The target was a plasmid mobilization protein from Paracoccus fontiphilus, with the sequence: MARAGDGAARSAARQRTRIIRVRVTPAEQDRIVAAASRSGHASVAGYLRDRGLLGPRAHRPSAAVIGELGIIGSLLTTAADLLDQKGEDEAALRCRDGSHRIIGLQHLLMGEA

The starting design was a 75-residue minibinder: MTEEEFEEDVLKEDNEELKKKGLEKFTEGMIHTVSGYTGKPYKELKEEVEKAKKNFKSEEELIKYLIKLFKKIKK

Structure prediction before any mutation:
Amino acid sequence: MARAGDGAARSAARQRTRIIRVRVTPAEQDRIVAAASRSGHASVAGYLRDRGLLGPRAHRPSAAVIGELGIIGSLLTTAADLLDQKGEDEAALRCRDGSHRIIGLQHLLMGEA
Amino acid sequence: MTEEEFEEDVLKEDNEELKKKGLEKFTEGMIHTVSGYTGKPYKELKEEVEKAKKNFKSEEELIKYLIKLFKKIKK
């Protein structure tokens, strides 16, 4: 995230100097360790900080997902243009509707202004 | 979710490689979206974004720029 390995000078504002203690059962510990391993985090502590700082959201779409939606929407627009050129009006309209719906999803996933 | 919360989520990714790839895909997707909606060629928009990107001091500025471009197509 914001501070990983960028070479910037260390400062007090960027140092982690506080500890939060959480008691867990052995089963909870095993599940947390396994989840941290699957996530690709370097440590359990890093995994826990990431989950806590992101808040209670069940799923967060990544920037990559929003990007892929844009690419798909562009493909639909291209297809609609070609279908219009061939006189396939109903199919072109469906593709344009699809493209507009993708833009709507991108708005929803990035939040309202 | 607010736009500010989205921006913060993207910037808080600790895995630098994943963050870079996510921002690359986001940039590509936003340019495609704007290109498809406006009819402006993808290549021209990409060149404009790359020129603007040279003046950005941070990834946050890039994200804000792309979101601004995207929002203009709604009007």

The site was largely helical. It combined nonpolar target residues (A63, I66, I71, I103, M110) with polar ones (E68, Q106, H107), bordered by loops carrying R57, R60 and E112. All structures and binding outcomes were computed, not measured. Each variant was made from, and compared with, the best binder so far, called the template.

The first variant combined E13K, F26L and F70H. Loop residue E13 had no steady contact, F26 in helix 2 lay against target A63, I66 and M110, and F70 in helix 4 covered target I103, Q106, H107 and M110. Predicted binding was greatly diminished, and no reliable pose emerged. Removing both phenylalanines probably eroded the nonpolar packing around target M110, although no change was isolated.

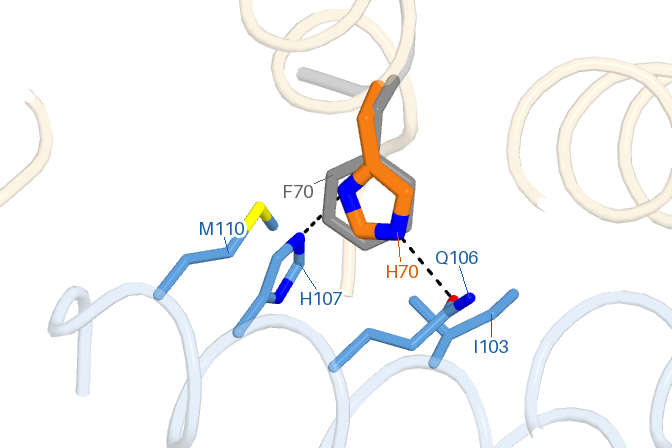
F70H beside target I103, Q106, H107 and M110, with the old side chain gray, the new one orange and target residues blue. In every panel, a dashed line is a polar contact in that particular model; some don't hold up in repeat predictions, and the text doesn't count them.

K25E reversed the charge of a helix 2 lysine that ran along target A64, G67 and E68 and formed a salt bridge with the last. The variant showed sharply reduced binding in the prediction and could not be placed with confidence. The likely cause was that attraction to target E68 had become repulsion.

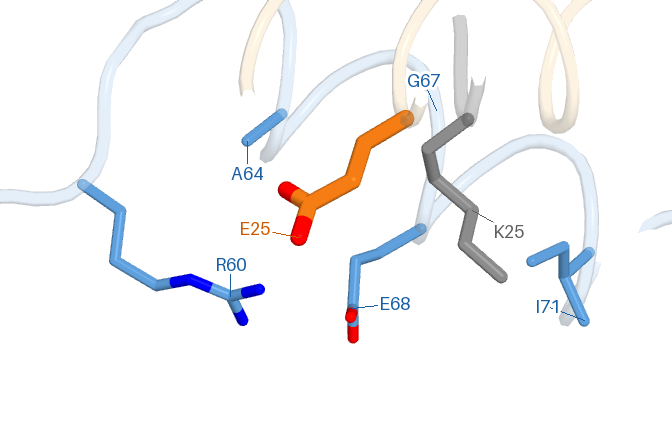
K25E with target A64, G67, E68 and I71.

D9N and Y37Q were made together. D9 in helix 1 formed salt bridges with target R57 and R60, while Y37 in helix 2 only grazed target H100 and I103. The main finding was that the pair strengthened the modelled interaction, and it was carried forward. Q37 hydrogen-bonded to target S99 and rested on I103, whereas N9 merely brushed target H59. Contacts of binder E3 and M30 with target M110, and of binder K74 with target H107, receded. A better fit of glutamine may have outweighed these losses, but neither change was tested alone.

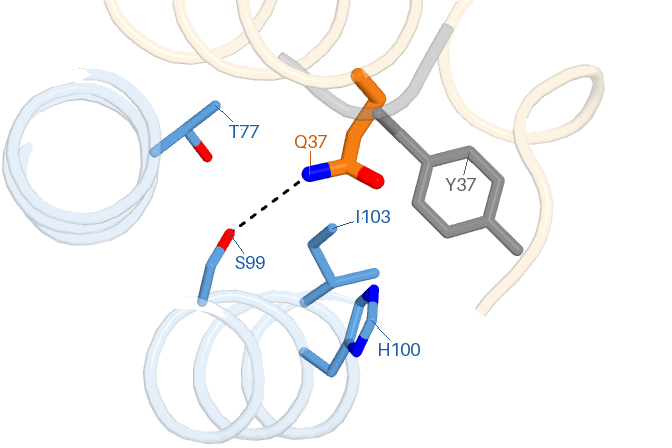
Y37Q with target T77, S99, H100 and I103.

K25Q, E28K and I67L came next. K25 was paired with target E68, E28 in helix 2 leaned on target I71, and I67 in helix 4 met target M110. For predicted binding, the combination was strongly detrimental. All three positions kept packing against the target, but Q25 offered target E68 a hydrogen bond in place of the salt bridge, and binder E3 lay near the like-charged target E112. Loss of the charge pair plausibly contributed.

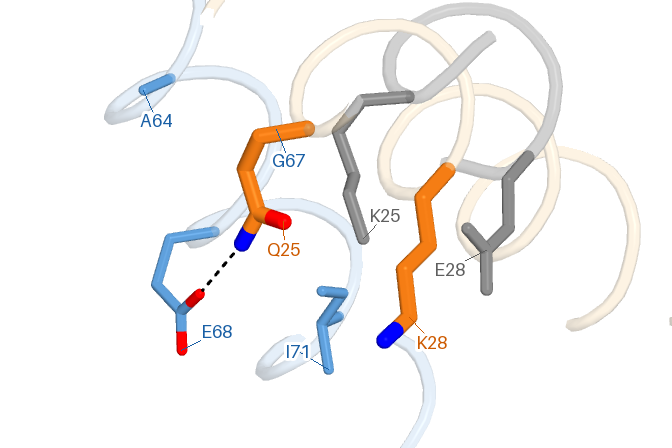
K25Q and E28K with target A64, G67, E68 and I71.

F6Y and K25D altered the helix 1 ring lying on target A63, I66 and M110, and the lysine partner of target E68. With both installed, the design was predicted to be a far inferior binder, with no dependable pose. Aspartate would be expected to repel target E68; any effect of the tyrosine hydroxyl could not be separated from this.

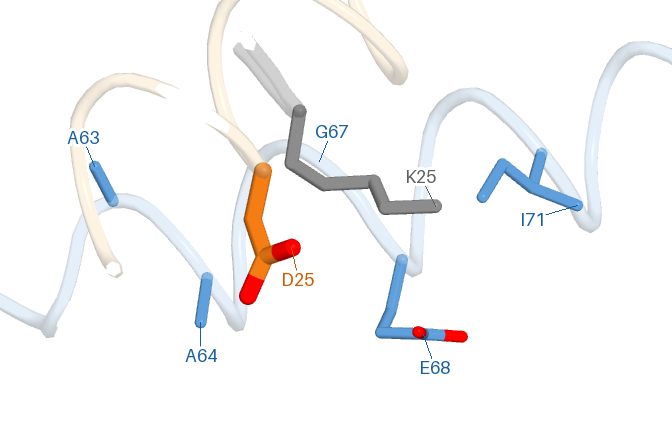
K25D with target A64, G67, E68 and I71.

E3D shortened a helix 1 glutamate that lightly touched the target's end, from M110 to A113. The result was computed to be a looser binder than the template. D3 had no steady contact, the pose shifted, and binder I67 came off target M110. Shorter reach may have mattered, though such light contacts explain little.

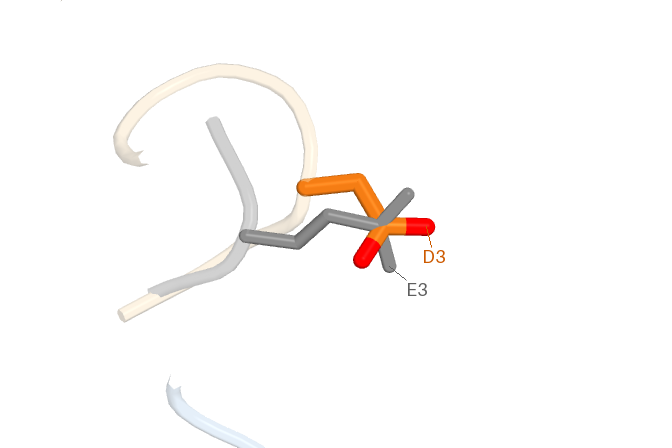
E3D, with the old binder laid onto the new pose and no target residue close enough to draw.

T2R and I67M were then examined. T2, in the opening loop, skimmed target M110, G111 and E112, and I67 sat against target M110. Predicted binding was essentially unaffected, and the template was retained. R2 remained marginal, M67 kept its contact, and binder M30 joined it on target M110. Methionine apparently served much as isoleucine had.

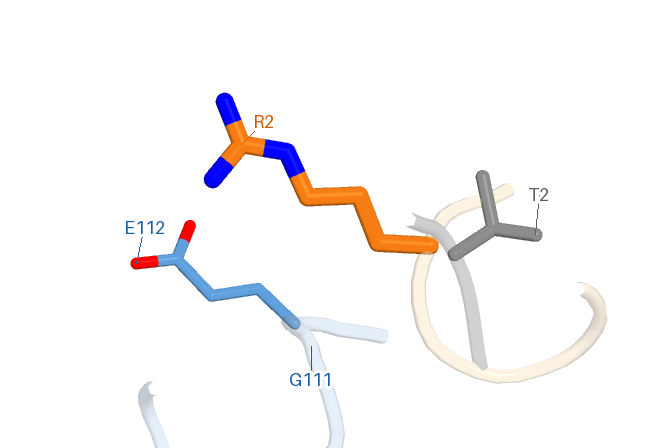
T2R with target G111 and E112.

F26A and H32Q both fell in helix 2, where F26 contacted target A63, I66 and M110 and H32 lay over target I71 and S74. The variant showed greatly reduced binding in the model, which found no convincing pose. Alanine probably left a gap in the nonpolar interface, while the share due to H32Q remained unknown.

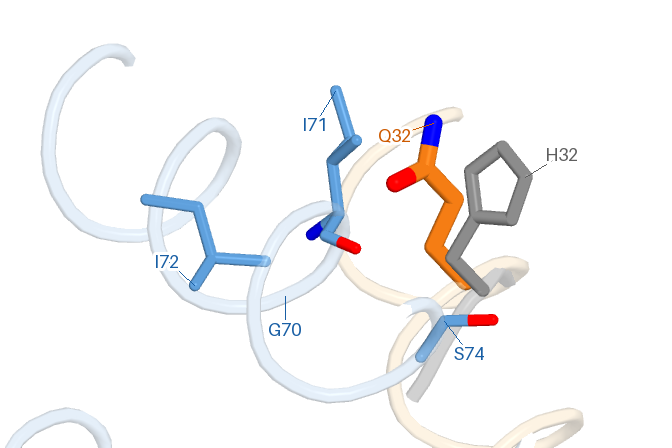
H32Q with target G70, I71, I72 and S74, the variant laid onto the earlier design's pose.

F6M was paired with K25E, replacing the ring on target A63, I66 and M110 and the charge facing target E68. The pair severely weakened the predicted interaction and left the binder's placement uncertain. K25E alone had done likewise in the starting design, so charge reversal was probably sufficient.

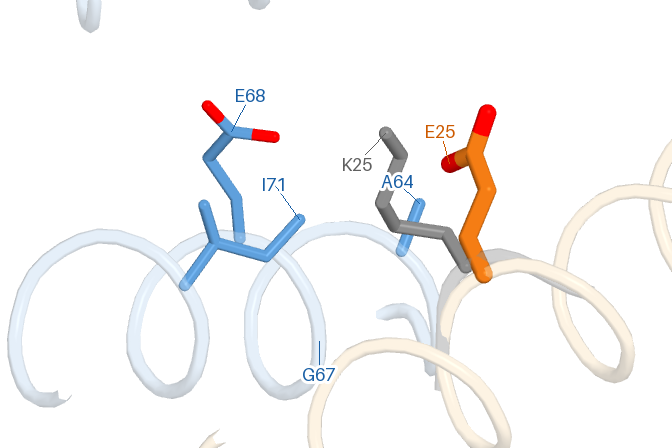
K25E near target A64, G67, E68 and I71.

V10L enlarged a helix 1 valine resting on target A63. For modelled binding, the change was detrimental. L10 touched the same alanine, so the contacts did not explain the loss; the more compact valine may simply have fitted better.

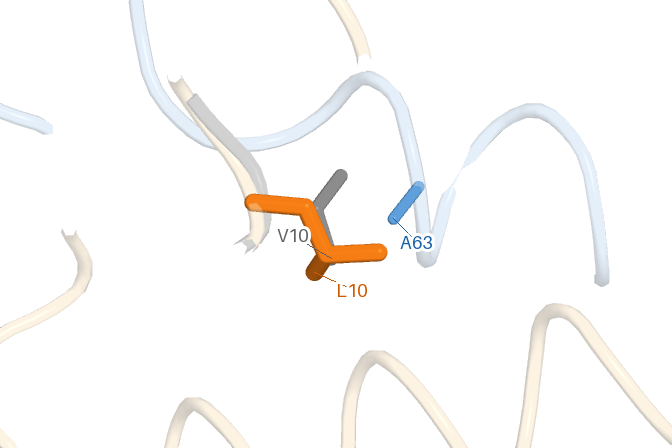
V10L with target A63.

F26N and F70M replaced two rings that shared target M110, the first also touching target A63 and I66, the second target I103, Q106 and H107. With these installed, the design was expected to be a much poorer binder, and its position was unresolved. A polar asparagine probably suited the nonpolar patch badly, and flexible methionine may not have replaced a flat ring, but their effects were not separated.

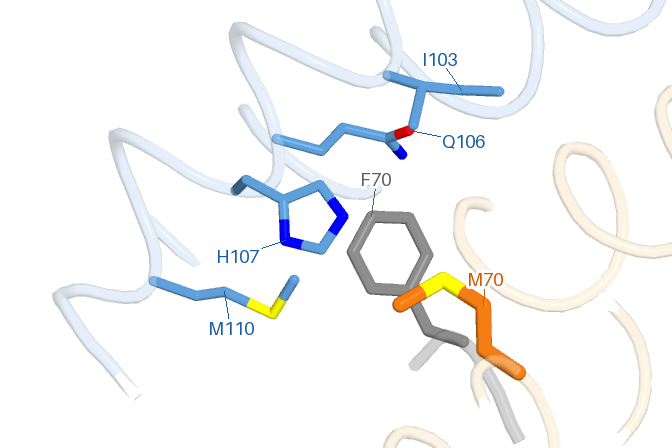
F70M with target I103, Q106, H107 and M110, the variant laid onto the earlier design's pose.

T33Y and G36L added bulk to helix 2. T33 contacted target I103 and hydrogen-bonded to Q106, and G36 just reached target T77. The resulting binder was predicted to be far looser than the template, and no reliable complex was obtained. One or both larger side chains probably crowded a place where the helix approached the target closely.

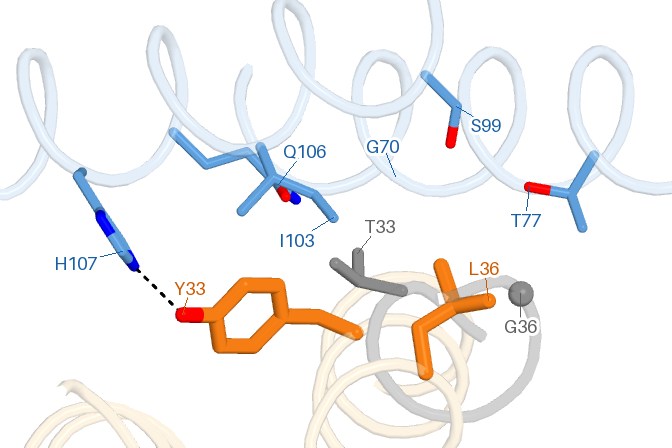
T33Y and G36L with target G70, T77, S99, I103, Q106 and H107.

K25F was examined alone, putting an aromatic ring where lysine met target A64, G67 and E68. Computed binding was greatly diminished, with no trustworthy pose. Phenylalanine could not pair with target E68. Together with the acidic and glutamine variants, this suggested that the position needed its positive charge, and that avoiding repulsion was not enough.

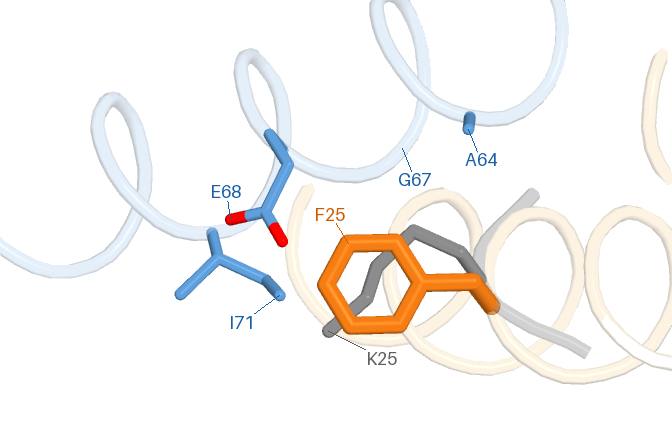
K25F with target A64, G67, E68 and I71, the variant laid onto the earlier design's pose.

E3K and F70S changed the glutamate skimming target M110 to A113 and the ring covering target I103, Q106, H107 and M110. The variant showed steeply reduced binding in the prediction. K3 settled against target E112, but S70 only grazed target H107 and M110. The pose moved, binder F6 left target A63, and binder Q37 lost its hydrogen bond to target S99. Loss of the ring's broad packing was the likelier cause, though neither change was isolated.

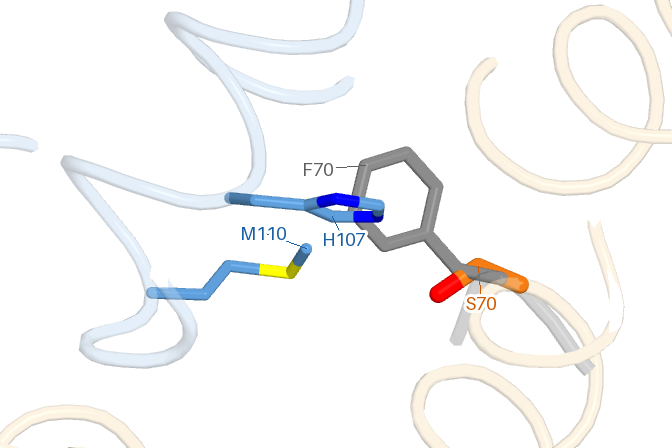
F70S with target H107 and M110, the old binder laid onto the new pose.

K75L replaced the binder's last residue, a loop lysine lying against target H107. The change strengthened the predicted interaction and entered the template. L75 rested on target H100 and I103 instead. Leucine probably extended the nonpolar cover over I103, a surface less suited to a charged side chain.

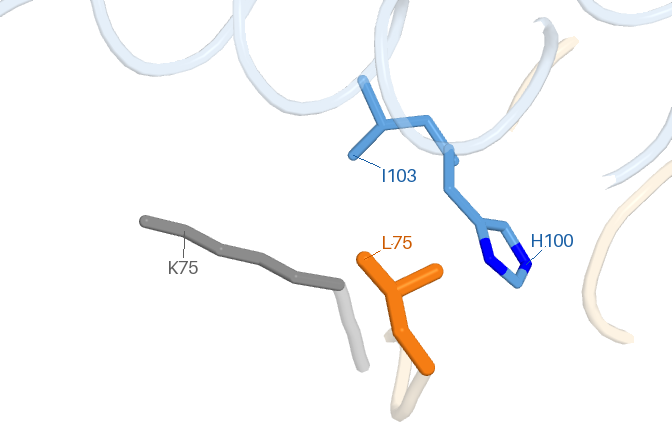
K75L with target H100 and I103, the old binder laid onto the new pose.

F6M was next made alone, exchanging the ring on target A63, I66 and M110 for a flexible chain. For computed binding, it was detrimental. M6 held no steady contact, and the binder shifted. Nonpolar character alone appeared insufficient, suggesting that this patch favored the ring's size and rigidity.

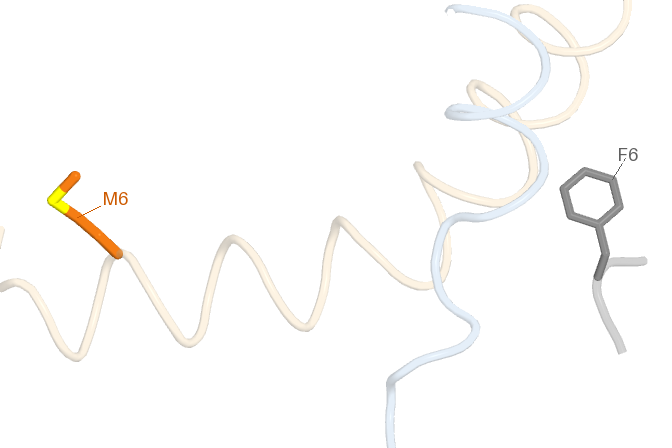
F6M, with the old binder laid onto the new pose and no target residue near enough to draw.

F70Y added a hydroxyl to the ring over target I103, Q106, H107 and M110. With it installed, the design was modelled as an inferior binder. Y70 hydrogen-bonded to target Q106, H107 and the backbone of I103, and binder E13 gained a salt bridge with target R60. However, the ring no longer packed against target I103, binder I67 left target M110, and binder L75 left target H100. The new polar bonds apparently did not repay the lost packing and the cost of taking a hydroxyl out of water.

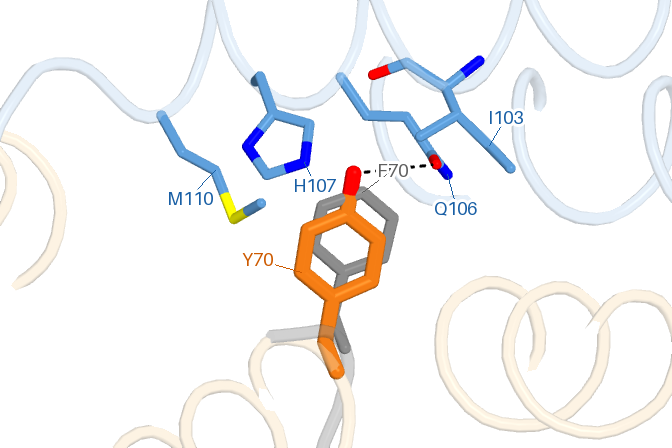
F70Y with target I103, Q106, H107 and M110.

M1Y, E3Q and N9D were evaluated together. Loop residue M1 brushed target L109, G111 and E112, E3 lightly touched target M110 and G111, and N9 had no steady contact. The result was predicted to bind more tightly than the template, and all three changes were kept. Y1 lay against target R60, both Y1 and Q3 formed backbone-to-backbone hydrogen bonds with target E112, and the restored D9 regained its salt bridge with target R57, although binder K12 now sat near that like charge. Removing a negative charge beside target E112 may have helped the chain ends pair, but no single change could be credited.

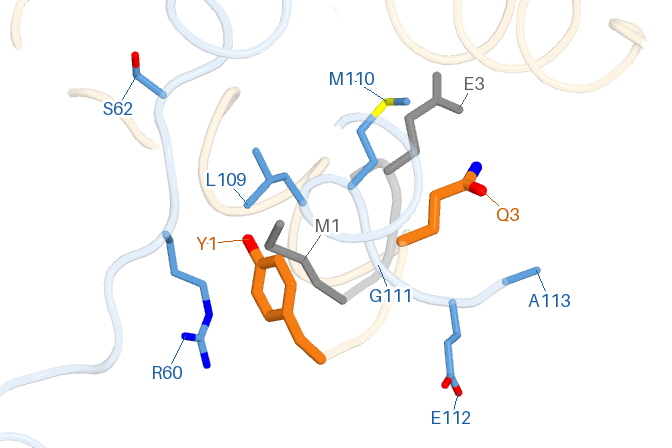
M1Y and E3Q with target R60, M110, G111 and E112.

This last variant was the best overall. It differed from the starting design by M1Y, E3Q, Y37Q and K75L, and was predicted to bind far better, with a confidently modelled interface. Its sequence was: YTQEEFEEDVLKEDNEELKKKGLEKFTEGMIHTVSGQTGKPYKELKEEVEKAKKNFKSEEELIKYLIKLFKKIKL

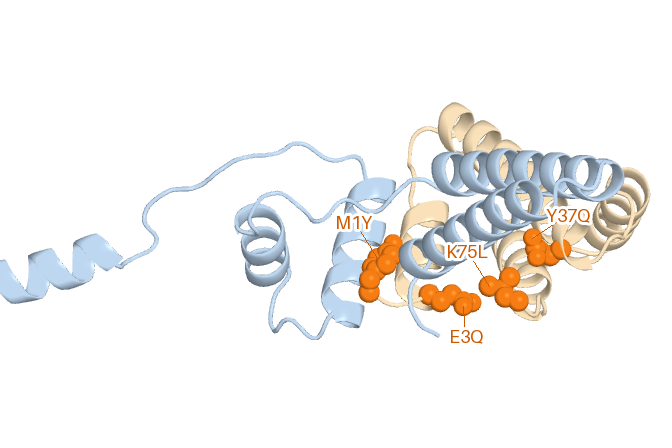
The whole final complex, with the target pale blue, the binder pale orange and side chains that differ from the start as orange spheres.

The predictions favored a binder with phenylalanines at positions 6, 26 and 70, surrounding target M110 and reaching target I66 and I103, and a lysine at 25 to pair with target E68. Single changes supported this at 6, 25 and 70, while the evidence for 26 came only from combinations. Around this core, they favored a compact valine at 10 on target A63 and a leucine at 75 on target H100 and I103. With less certain individual contributions, they also favored small residues at 33 and 36, glutamine at 37, aspartate at 9 facing target R57, and tyrosine at 1 with glutamine at 3 beside target E112. They disfavored removing or reversing the charge at 25, replacing the core rings with smaller, more flexible or more polar side chains, shortening position 3 to aspartate, and adding bulk at 10 or at 33 and 36 together.